# Mutating an antibody Fv against N utilization substance protein B

The binder covers a largely helical surface of N utilization substance protein B from Lihuaxuella thermophila. The site spans two helices near the N terminus, the loop between them and a stretch nearer the C terminus, and it mixes aromatic, polar and charged side chains.

Target sequence: MMSRRTARETAIQTLYQMEFHPEDNDAVIRERGAGLKGPDHTFFLQLVEGVKNHTALIDSVIGRFLKAGWSVERLSSVDRAILRLSVSCSL

Starting Fv: VH: EVKLQESGPSLVKPSQTLSLTCSVTGDGNSKTNWSWIRQFPGNRLEYMGFVLYGGREYYNPSLKSRISITRDTSKNQYYLDLNSVTTEDTAVYYCANGGMSYWGQGTTVTVSS VL: DIELTQSPATLSVTPGNSVSISCRASQSDSKSFYPPNYFWYQQKSHESPRLLIKYGKKQGSGIPSRFSGSGSGTDFTLSINSVETEDLAVYFCQQQVGSIFTFGGGTKLEIK

The two are predicted to dock like this:
């Protein structure tokens, strides 16, 4: 069963989209999650809200792993979304 | 209430750089993106690019070699530089927030010798 | 390289009737990991564009309920139920896929 994979993919897409629509974060989360049911929807919310609520800590951790001269804001929005989710899941 | 206002020259000569400023007043700019859009004669809209809250810039590929979008957060101002303009760059230039729910009034720029 | 085609280019309608404006993308969003987003804007003469519909179907702030959006894949529709005289404007669709934002060519709505 690959239900957790779908929730993770949807979470990455959501975190990515939130960067382009910062005024609409709750609406973006609601719209992206609408097709998920039960435990998949719960897991999706845990992932996205976990990153949203702890972004500063997560970005601080990411910054420690970047090469000299790089910062989190220099990443592509896709790479930032993936790294934020990965770090959030490791904490 | 967020308000945006474009300013800059209304006439620019071919081959020069078009430089515009977007001044933002009101709340809502702390975690938002700012975009530049232009509208050509005949109503066609073109998304030019934007700067994210964190400072990363994204540009329309058709303009990538000529465009720069920068900001001065201490003045709450956002800037457009478009290099090597031609008459085809004649348009109304707008700034807008990332969700495009707030647009400036637009400034008309004519590129003519 | 996505093109958005709006149809019709011009539409004339009597107040009280309903209309639909079509927006079609040249490529399916199934080729991209990033799902597309669709937006509709209204622009009255000598005004800046005004956001009507976001994410294909969600009304913008303060937008009358007679404006609605629908569609999926590469085909999207703006519907205006019971058109009013103040709806005289040009209507634009816009697609976002990732960092790429593309506007449609516009549809001019005329009121009789």
């Amino acid at each position: 069963m690959m239900s957790r994979r779908t929730a993770r993919e949807t979470a990455i897409q959501t975190l990515y989209q939130m960067e382009f629509h910062p005024e609409d974060n709750d609406a973006v989360i609601r719209e992206r999650g609408a097709g998920l049911k039960g435990p998949d929807h719960t897991f999706f919310l845990q992932l996205v809200e976990g990153v949203k609520n702890h972004t500063a800590l997560i970005d601080s951790v990411i910054g420690r792993f970047l090469k000299a001269g790089w910062s989190v804001e220099r990443l592509s929005s896709v790479d930032r979304a993936i790294l934020r989710l990965s770090v959030s899941c490791s904490l | 209430e967020v308000k945006l206002q474009e300013s800059g020259p209304s006439l620019v000569k071919p081959s020069q750089t078009l430089s515009l400023t977007c001044s933002v007043t009101g709340d809502g700019n702390s975690k938002t993106n700012w975009s530049w859009i232009r509208q050509f004669p005949g109503n066609r809209l073109e998304y030019m690019g934007f700067v994210l809250y964190g400072g990363r810039e994204y540009y329309n590929p058709s303009l990538k070699s000529r465009i720069s979008i920068t900001r001065d957060t201490s003045k709450n101002q956002y800037y457009l530089d478009l290099n090597s303009v031609t008459t085809e760059d004649t348009a109304v230039y707008y700034c807008a927030n990332g969700g495009m729910s707030y647009w400036g009034q637009g400034t008309t720029v004519t590129v003519s010798s | 390289d996505i093109e958005l085609t709006q149809s019709p280019a011009t539409l004339s309608v009597t107040p009280g009737n309903s209309v639909s404006i079509s927006c079609r993308a040249s490529q399916s969003d199934s080729k991209s990991f990033y799902p597309p987003n669709y937006f509709w804007y209204q622009q009255k003469s000598h005004e800046s564009p005004r956001l009507l519909i976001k994410y294909g179907k969600k009304q913008g702030s303060g937008i009358p309920s007679r404006f609605s959006g629908s569609g999926s894949g590469t085909d999207f529709t703006l519907s205006i139920n019971s058109v009013e005289t103040e709806d005289l404007a040009v209507y634009f669709c816009q697609q976002q896929v990732g960092s790429i934002f593309t506007f449609g060519g516009g549809t001019k709505l005329e009121i009789k």

Binder residues are labelled VH or VL, and unlabelled residues belong to the target. Numbering is sequential along each chain and follows no antibody scheme. All structures and binding effects here are computed predictions, not experimental findings. Each variant is made from, and compared with, the best design so far, called the working design.

## 1. VL Y34K

VL Y34, in CDR-L1, rests against Y16 and V78. With lysine here, predicted binding is about the same, and the starting Fv remains the working design. The lysine keeps the Y16 contact but loses V78, which suggests that its aliphatic stem can stand in for the ring.

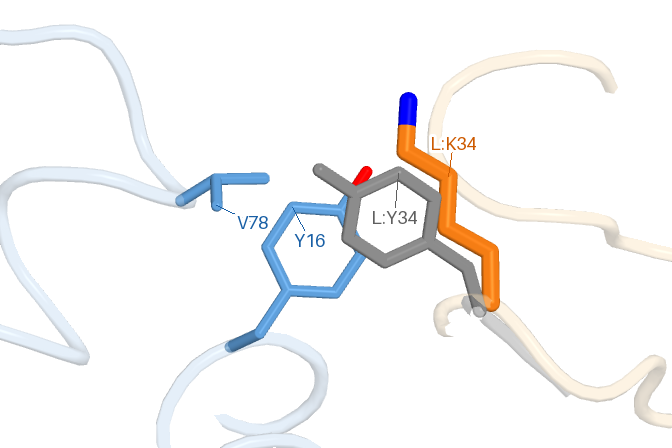
VL Y34K is shown with the old side chain in gray, the new one in orange, and target Y16 and V78 in blue. Each close-up shows one of several predicted models, with close polar atoms joined by dashes; the text follows the consensus of the predictions, so the two can differ.

## 2. VH Y58F

VH Y58, in CDR-H2, lies against F20 and hydrogen bonds to the side chain and backbone of S77. Removing its hydroxyl gives a poorer predicted binder, and tyrosine stays. The variant cannot be placed reliably on the target, so its contacts are unknown, but loss of the S77 bonds is a plausible cause.

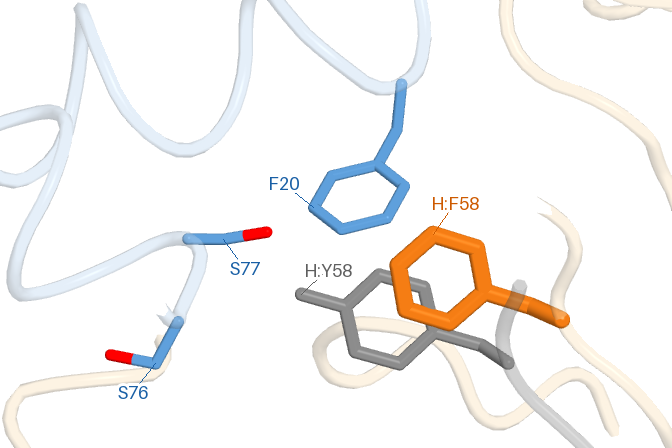
VH Y58F is shown with target F20, S76 and S77.

## 3. VH G54M

VH G54, also in CDR-H2, only grazes E73. The predicted effect of methionine is positive, and it joins the working design. The new side chain lies along E19, E73 and R80, probably filling space that glycine leaves empty. Nearby, VH N33 gains a hydrogen bond to the F20 backbone and VH Y53 meets P22, while VH T32 and VH N97 lose their bonds to E23.

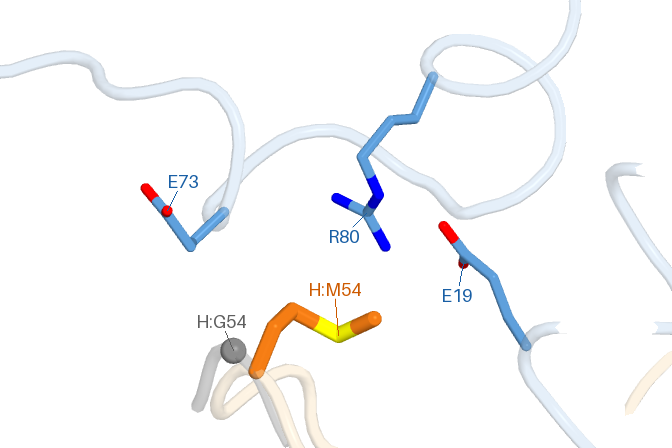
VH G54M is shown with target E19, E73 and R80.

## 4. VH Y58R

Arginine replaces the CDR-H2 tyrosine that bridges F20 and S77. This variant is expected to be a much weaker binder and is dropped. Arginine finds no stable partner on the target. Losing both the ring contact and the hydrogen bonds probably explains much of the decline, and a positive charge near R80 may add to it.

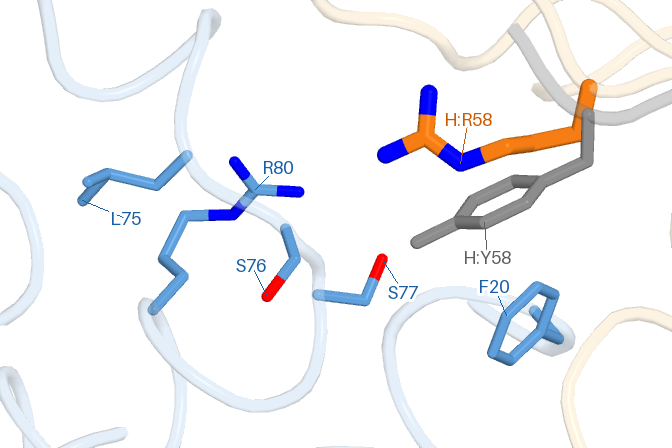
VH Y58R is shown with target F20, L75, S76, S77 and R80.

## 5. VH Y58N

The same tyrosine, with its F20 and S77 contacts, becomes asparagine. The predicted effect is negative, so the working design is unchanged. Asparagine makes no lasting target contact and is probably too short to reach S77. Together, the substitutions here suggest that the site favors a ring and a hydroxyl in combination.

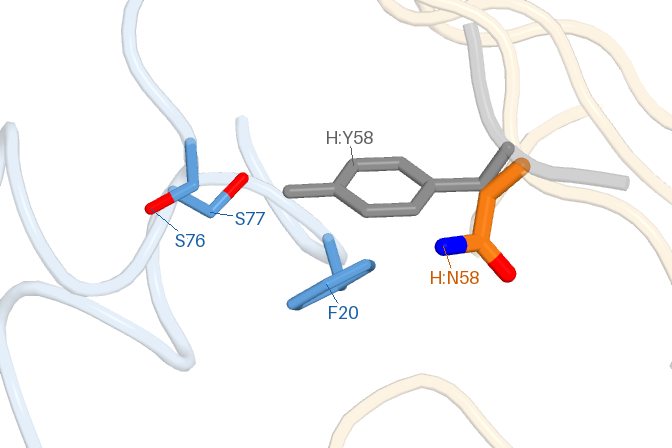
VH Y58N is shown with target F20, S76 and S77.

## 6. VH G99H

In CDR-H3, VH G99 hydrogen bonds to E23 through its backbone. Histidine here is expected to hurt and is not kept. It contacts H21 and VH T32 regains its bond to E23, but the backbone bond disappears. Making room for a side chain may shift the loop away from E23.

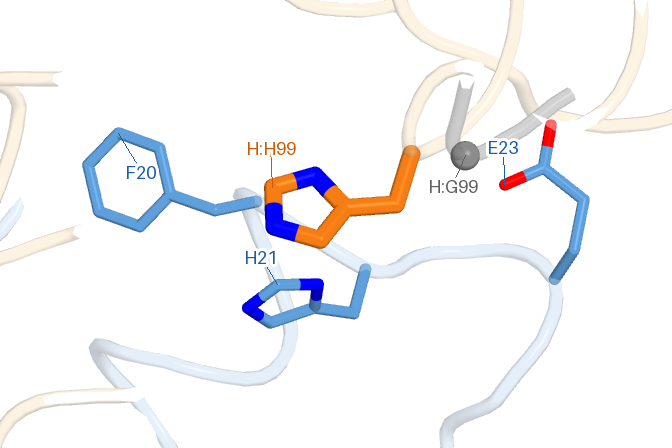
VH G99H is shown with target F20, H21 and E23.

## 7. VH M54W + VL F33Y

VH M54 touches E19, E73 and R80, while VL F33, in CDR-L1, sits on I12 and Q13 and bonds to Q13 through its backbone. The double mutant is a poorer predicted binder, and neither mutation is retained. Tryptophan keeps methionine's partners, but the new tyrosine only brushes I12, Q13, Y16 and V78. VH Y58 also loses its bond to the S77 backbone. A looser CDR-L1 may be responsible, although the two effects cannot be separated.

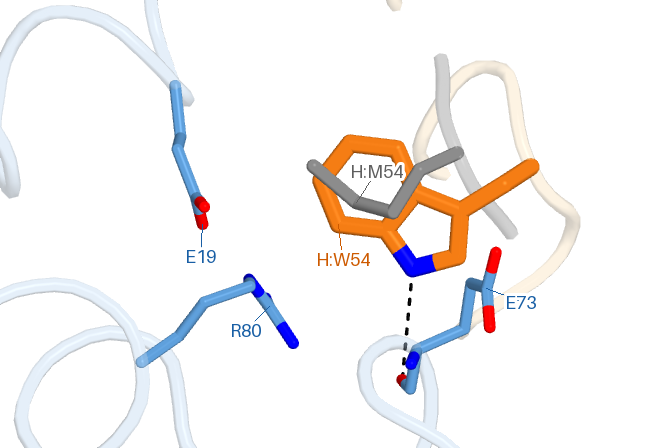
VH M54W is shown with target E19, E73 and R80.

## 8. VL K58I

VL K58, in CDR-L2, holds its positive charge near that of R30. Isoleucine leaves predicted binding essentially unchanged and is not adopted. It removes the like-charge pairing and touches E31, so the repulsion seems to cost little, perhaps because solvent screens it.

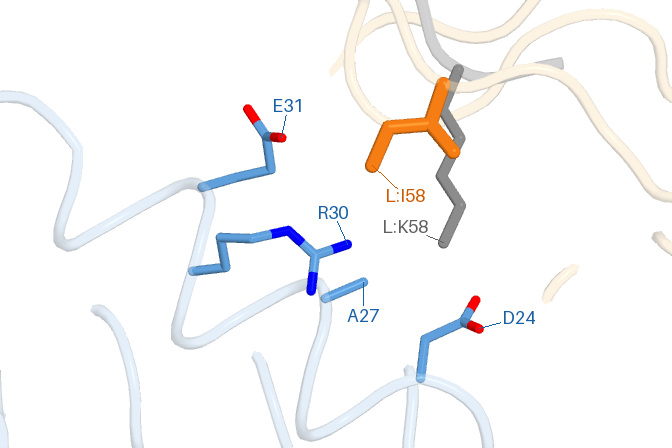
VL K58I is shown with target D24, A27, R30 and E31.

## 9. VL Y34H

Histidine replaces the CDR-L1 tyrosine that meets Y16 and V78. The predicted effect is neutral, and tyrosine remains. Like lysine, histidine holds on to Y16 alone, which implies that the V78 contact contributes little.

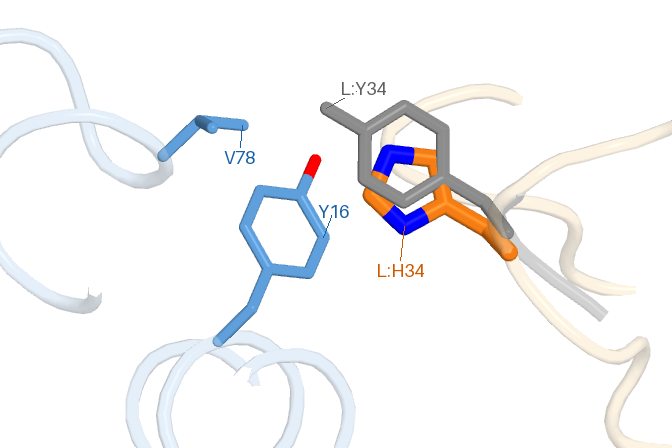
VL Y34H is shown with target Y16 and V78.

## 10. VL G98Q

VL G98, in CDR-L3, has only marginal contact with Y16 and F20. Glutamine is expected neither to help nor to hurt, so glycine stays. The new side chain leans on Y16, while VL F33 reaches E9 and VL Y34 reaches Q13. These added contacts do not explain the flat result.

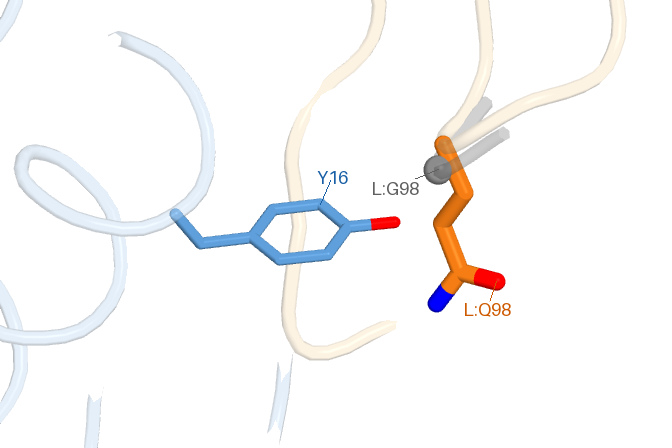
VL G98Q is shown with target Y16.

## 11. VL F33S + VL Y55K

VL F33 covers I12 and Q13, and VL Y55, in CDR-L2, lies against H21 and D24 and hydrogen bonds to both. Replacing the pair gives a far poorer predicted binder, which is discarded. No dependable model of the complex emerges. Removing both rings probably strips away important packing, but the share of each mutation is unknown.

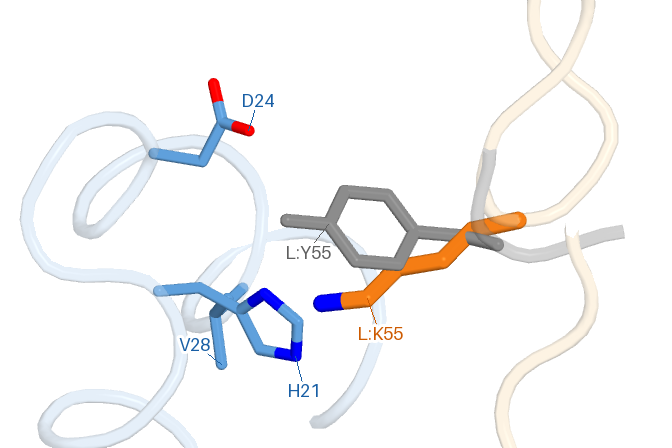
VL Y55K is shown with target H21, D24 and V28, with the variant overlaid on the earlier design's pose.

## 12. VL N37D

In the working design, VL N37 of CDR-L1 only skims Q17 and H21. The aspartate variant is expected to be a stronger binder and becomes the working design. Aspartate hydrogen bonds to Q17 and forms a salt bridge with R32. Since the two side chains are nearly the same size, the gain most likely comes from charge complementarity.

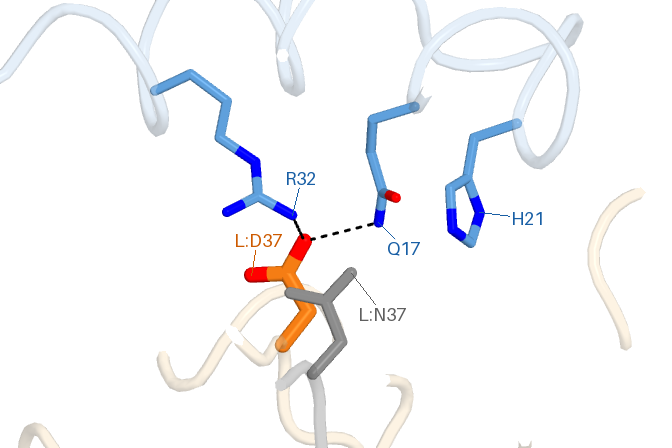
VL N37D is shown with target Q17, H21 and R32.

## 13. VL G98H

Histidine replaces the CDR-L3 glycine at the fringe of Y16 and F20. The mutation is expected to hurt and is left out. Histidine contacts Y16 and hydrogen bonds to it, but VL Q96 loses a bond to Q17, and VH R56 lets go of S76 and the R74 backbone. A rigid ring may be harder to accommodate than the flexible glutamine, although that variant lacks VL N37D.

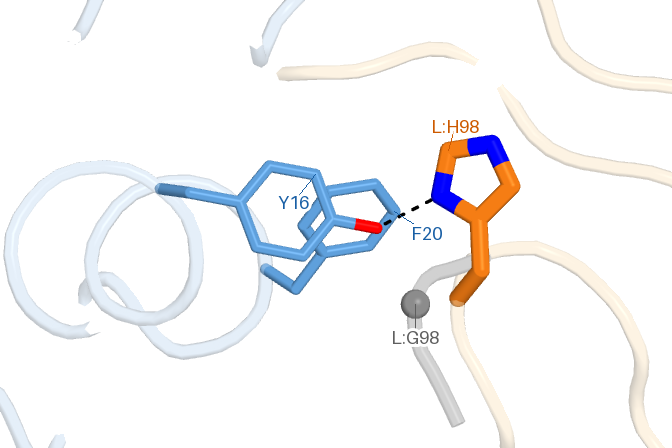
VL G98H is shown with target Y16 and F20.

## 14. VH Y53Q

VH Y53, in CDR-H2, lies over E19 and P22. Glutamine yields a poorer predicted binder, so tyrosine is retained. Only a faint contact with P22 survives. Aromatic rings often stack well on proline, and a flexible amide probably cannot supply the same broad surface.

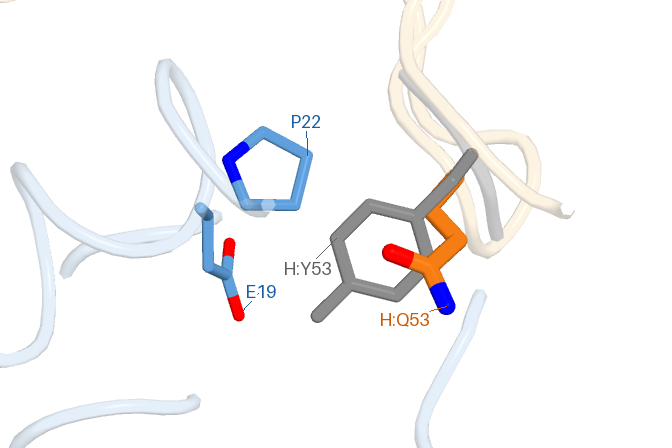
VH Y53Q is shown with target E19 and P22.

## 15. VH F50N + VH R56T

Both positions lie in CDR-H2, where VH F50 contacts F20 and VH R56 touches S76 and bonds to the R74 backbone. The pair gives a better predicted binder and is carried forward. Threonine hydrogen bonds to R80, while asparagine hardly reaches F20. Trading a positive charge for a hydrogen bond partner near R80 may outweigh the lost ring contact, but neither mutation is tested alone.

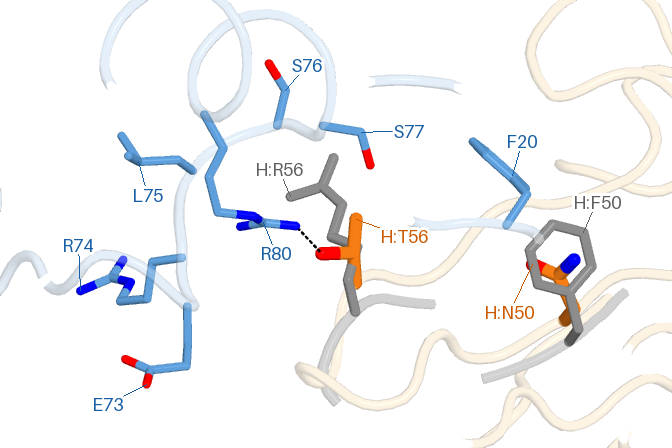
VH F50N + VH R56T is shown with target F20, E73, R74, L75, S76, S77 and R80.

## The final design and what the target favors

The best design overall carries VH F50N + VH G54M + VH R56T + VL N37D. It is a far better predicted binder than the starting Fv, and its interface is modelled with confidence.

Final Fv: VH: EVKLQESGPSLVKPSQTLSLTCSVTGDGNSKTNWSWIRQFPGNRLEYMGNVLYMGTEYYNPSLKSRISITRDTSKNQYYLDLNSVTTEDTAVYYCANGGMSYWGQGTTVTVSS VL: DIELTQSPATLSVTPGNSVSISCRASQSDSKSFYPPDYFWYQQKSHESPRLLIKYGKKQGSGIPSRFSGSGSGTDFTLSINSVETEDLAVYFCQQQVGSIFTFGGGTKLEIK

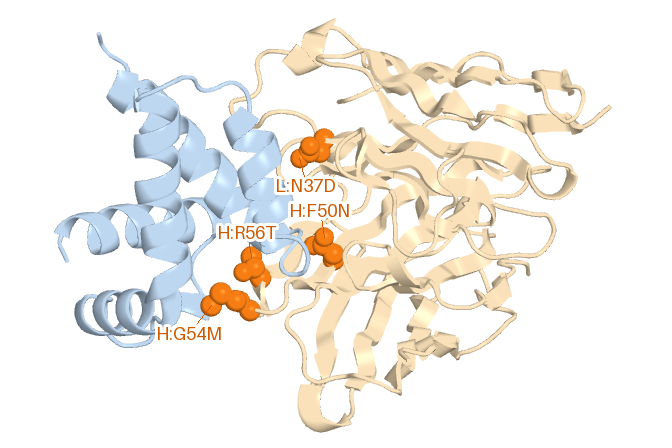
The final complex is shown with the target in pale blue, the binder in pale orange and the mutated side chains as orange spheres.

The modelled interface centers on F20 and H21. VH L52, VH Y58, VL S99 and VL F101 surround F20, while VL F39, VL Y55 and VL Q96 engage H21. VH N33 bonds to the backbone of E19 and F20.

In VH, the predictions favor tyrosine at 58 to span F20 and S77, an aromatic ring at 53 over P22, and methionine at 54 against E73 and R80. They also favor asparagine at VH 50 and threonine at VH 56 as a pair. In VL, they favor aspartate at 37, facing Q17 and R32. Keeping VL F33 and VL Y55 also appears preferable, though that evidence comes only from double mutants. VL 34 and VL 58 tolerate the substitutions tried.

The predictions argue against replacing VH Y58, even with phenylalanine. They also disfavor histidine in place of VH G99 or VL G98, where new contacts come at the expense of existing hydrogen bonds.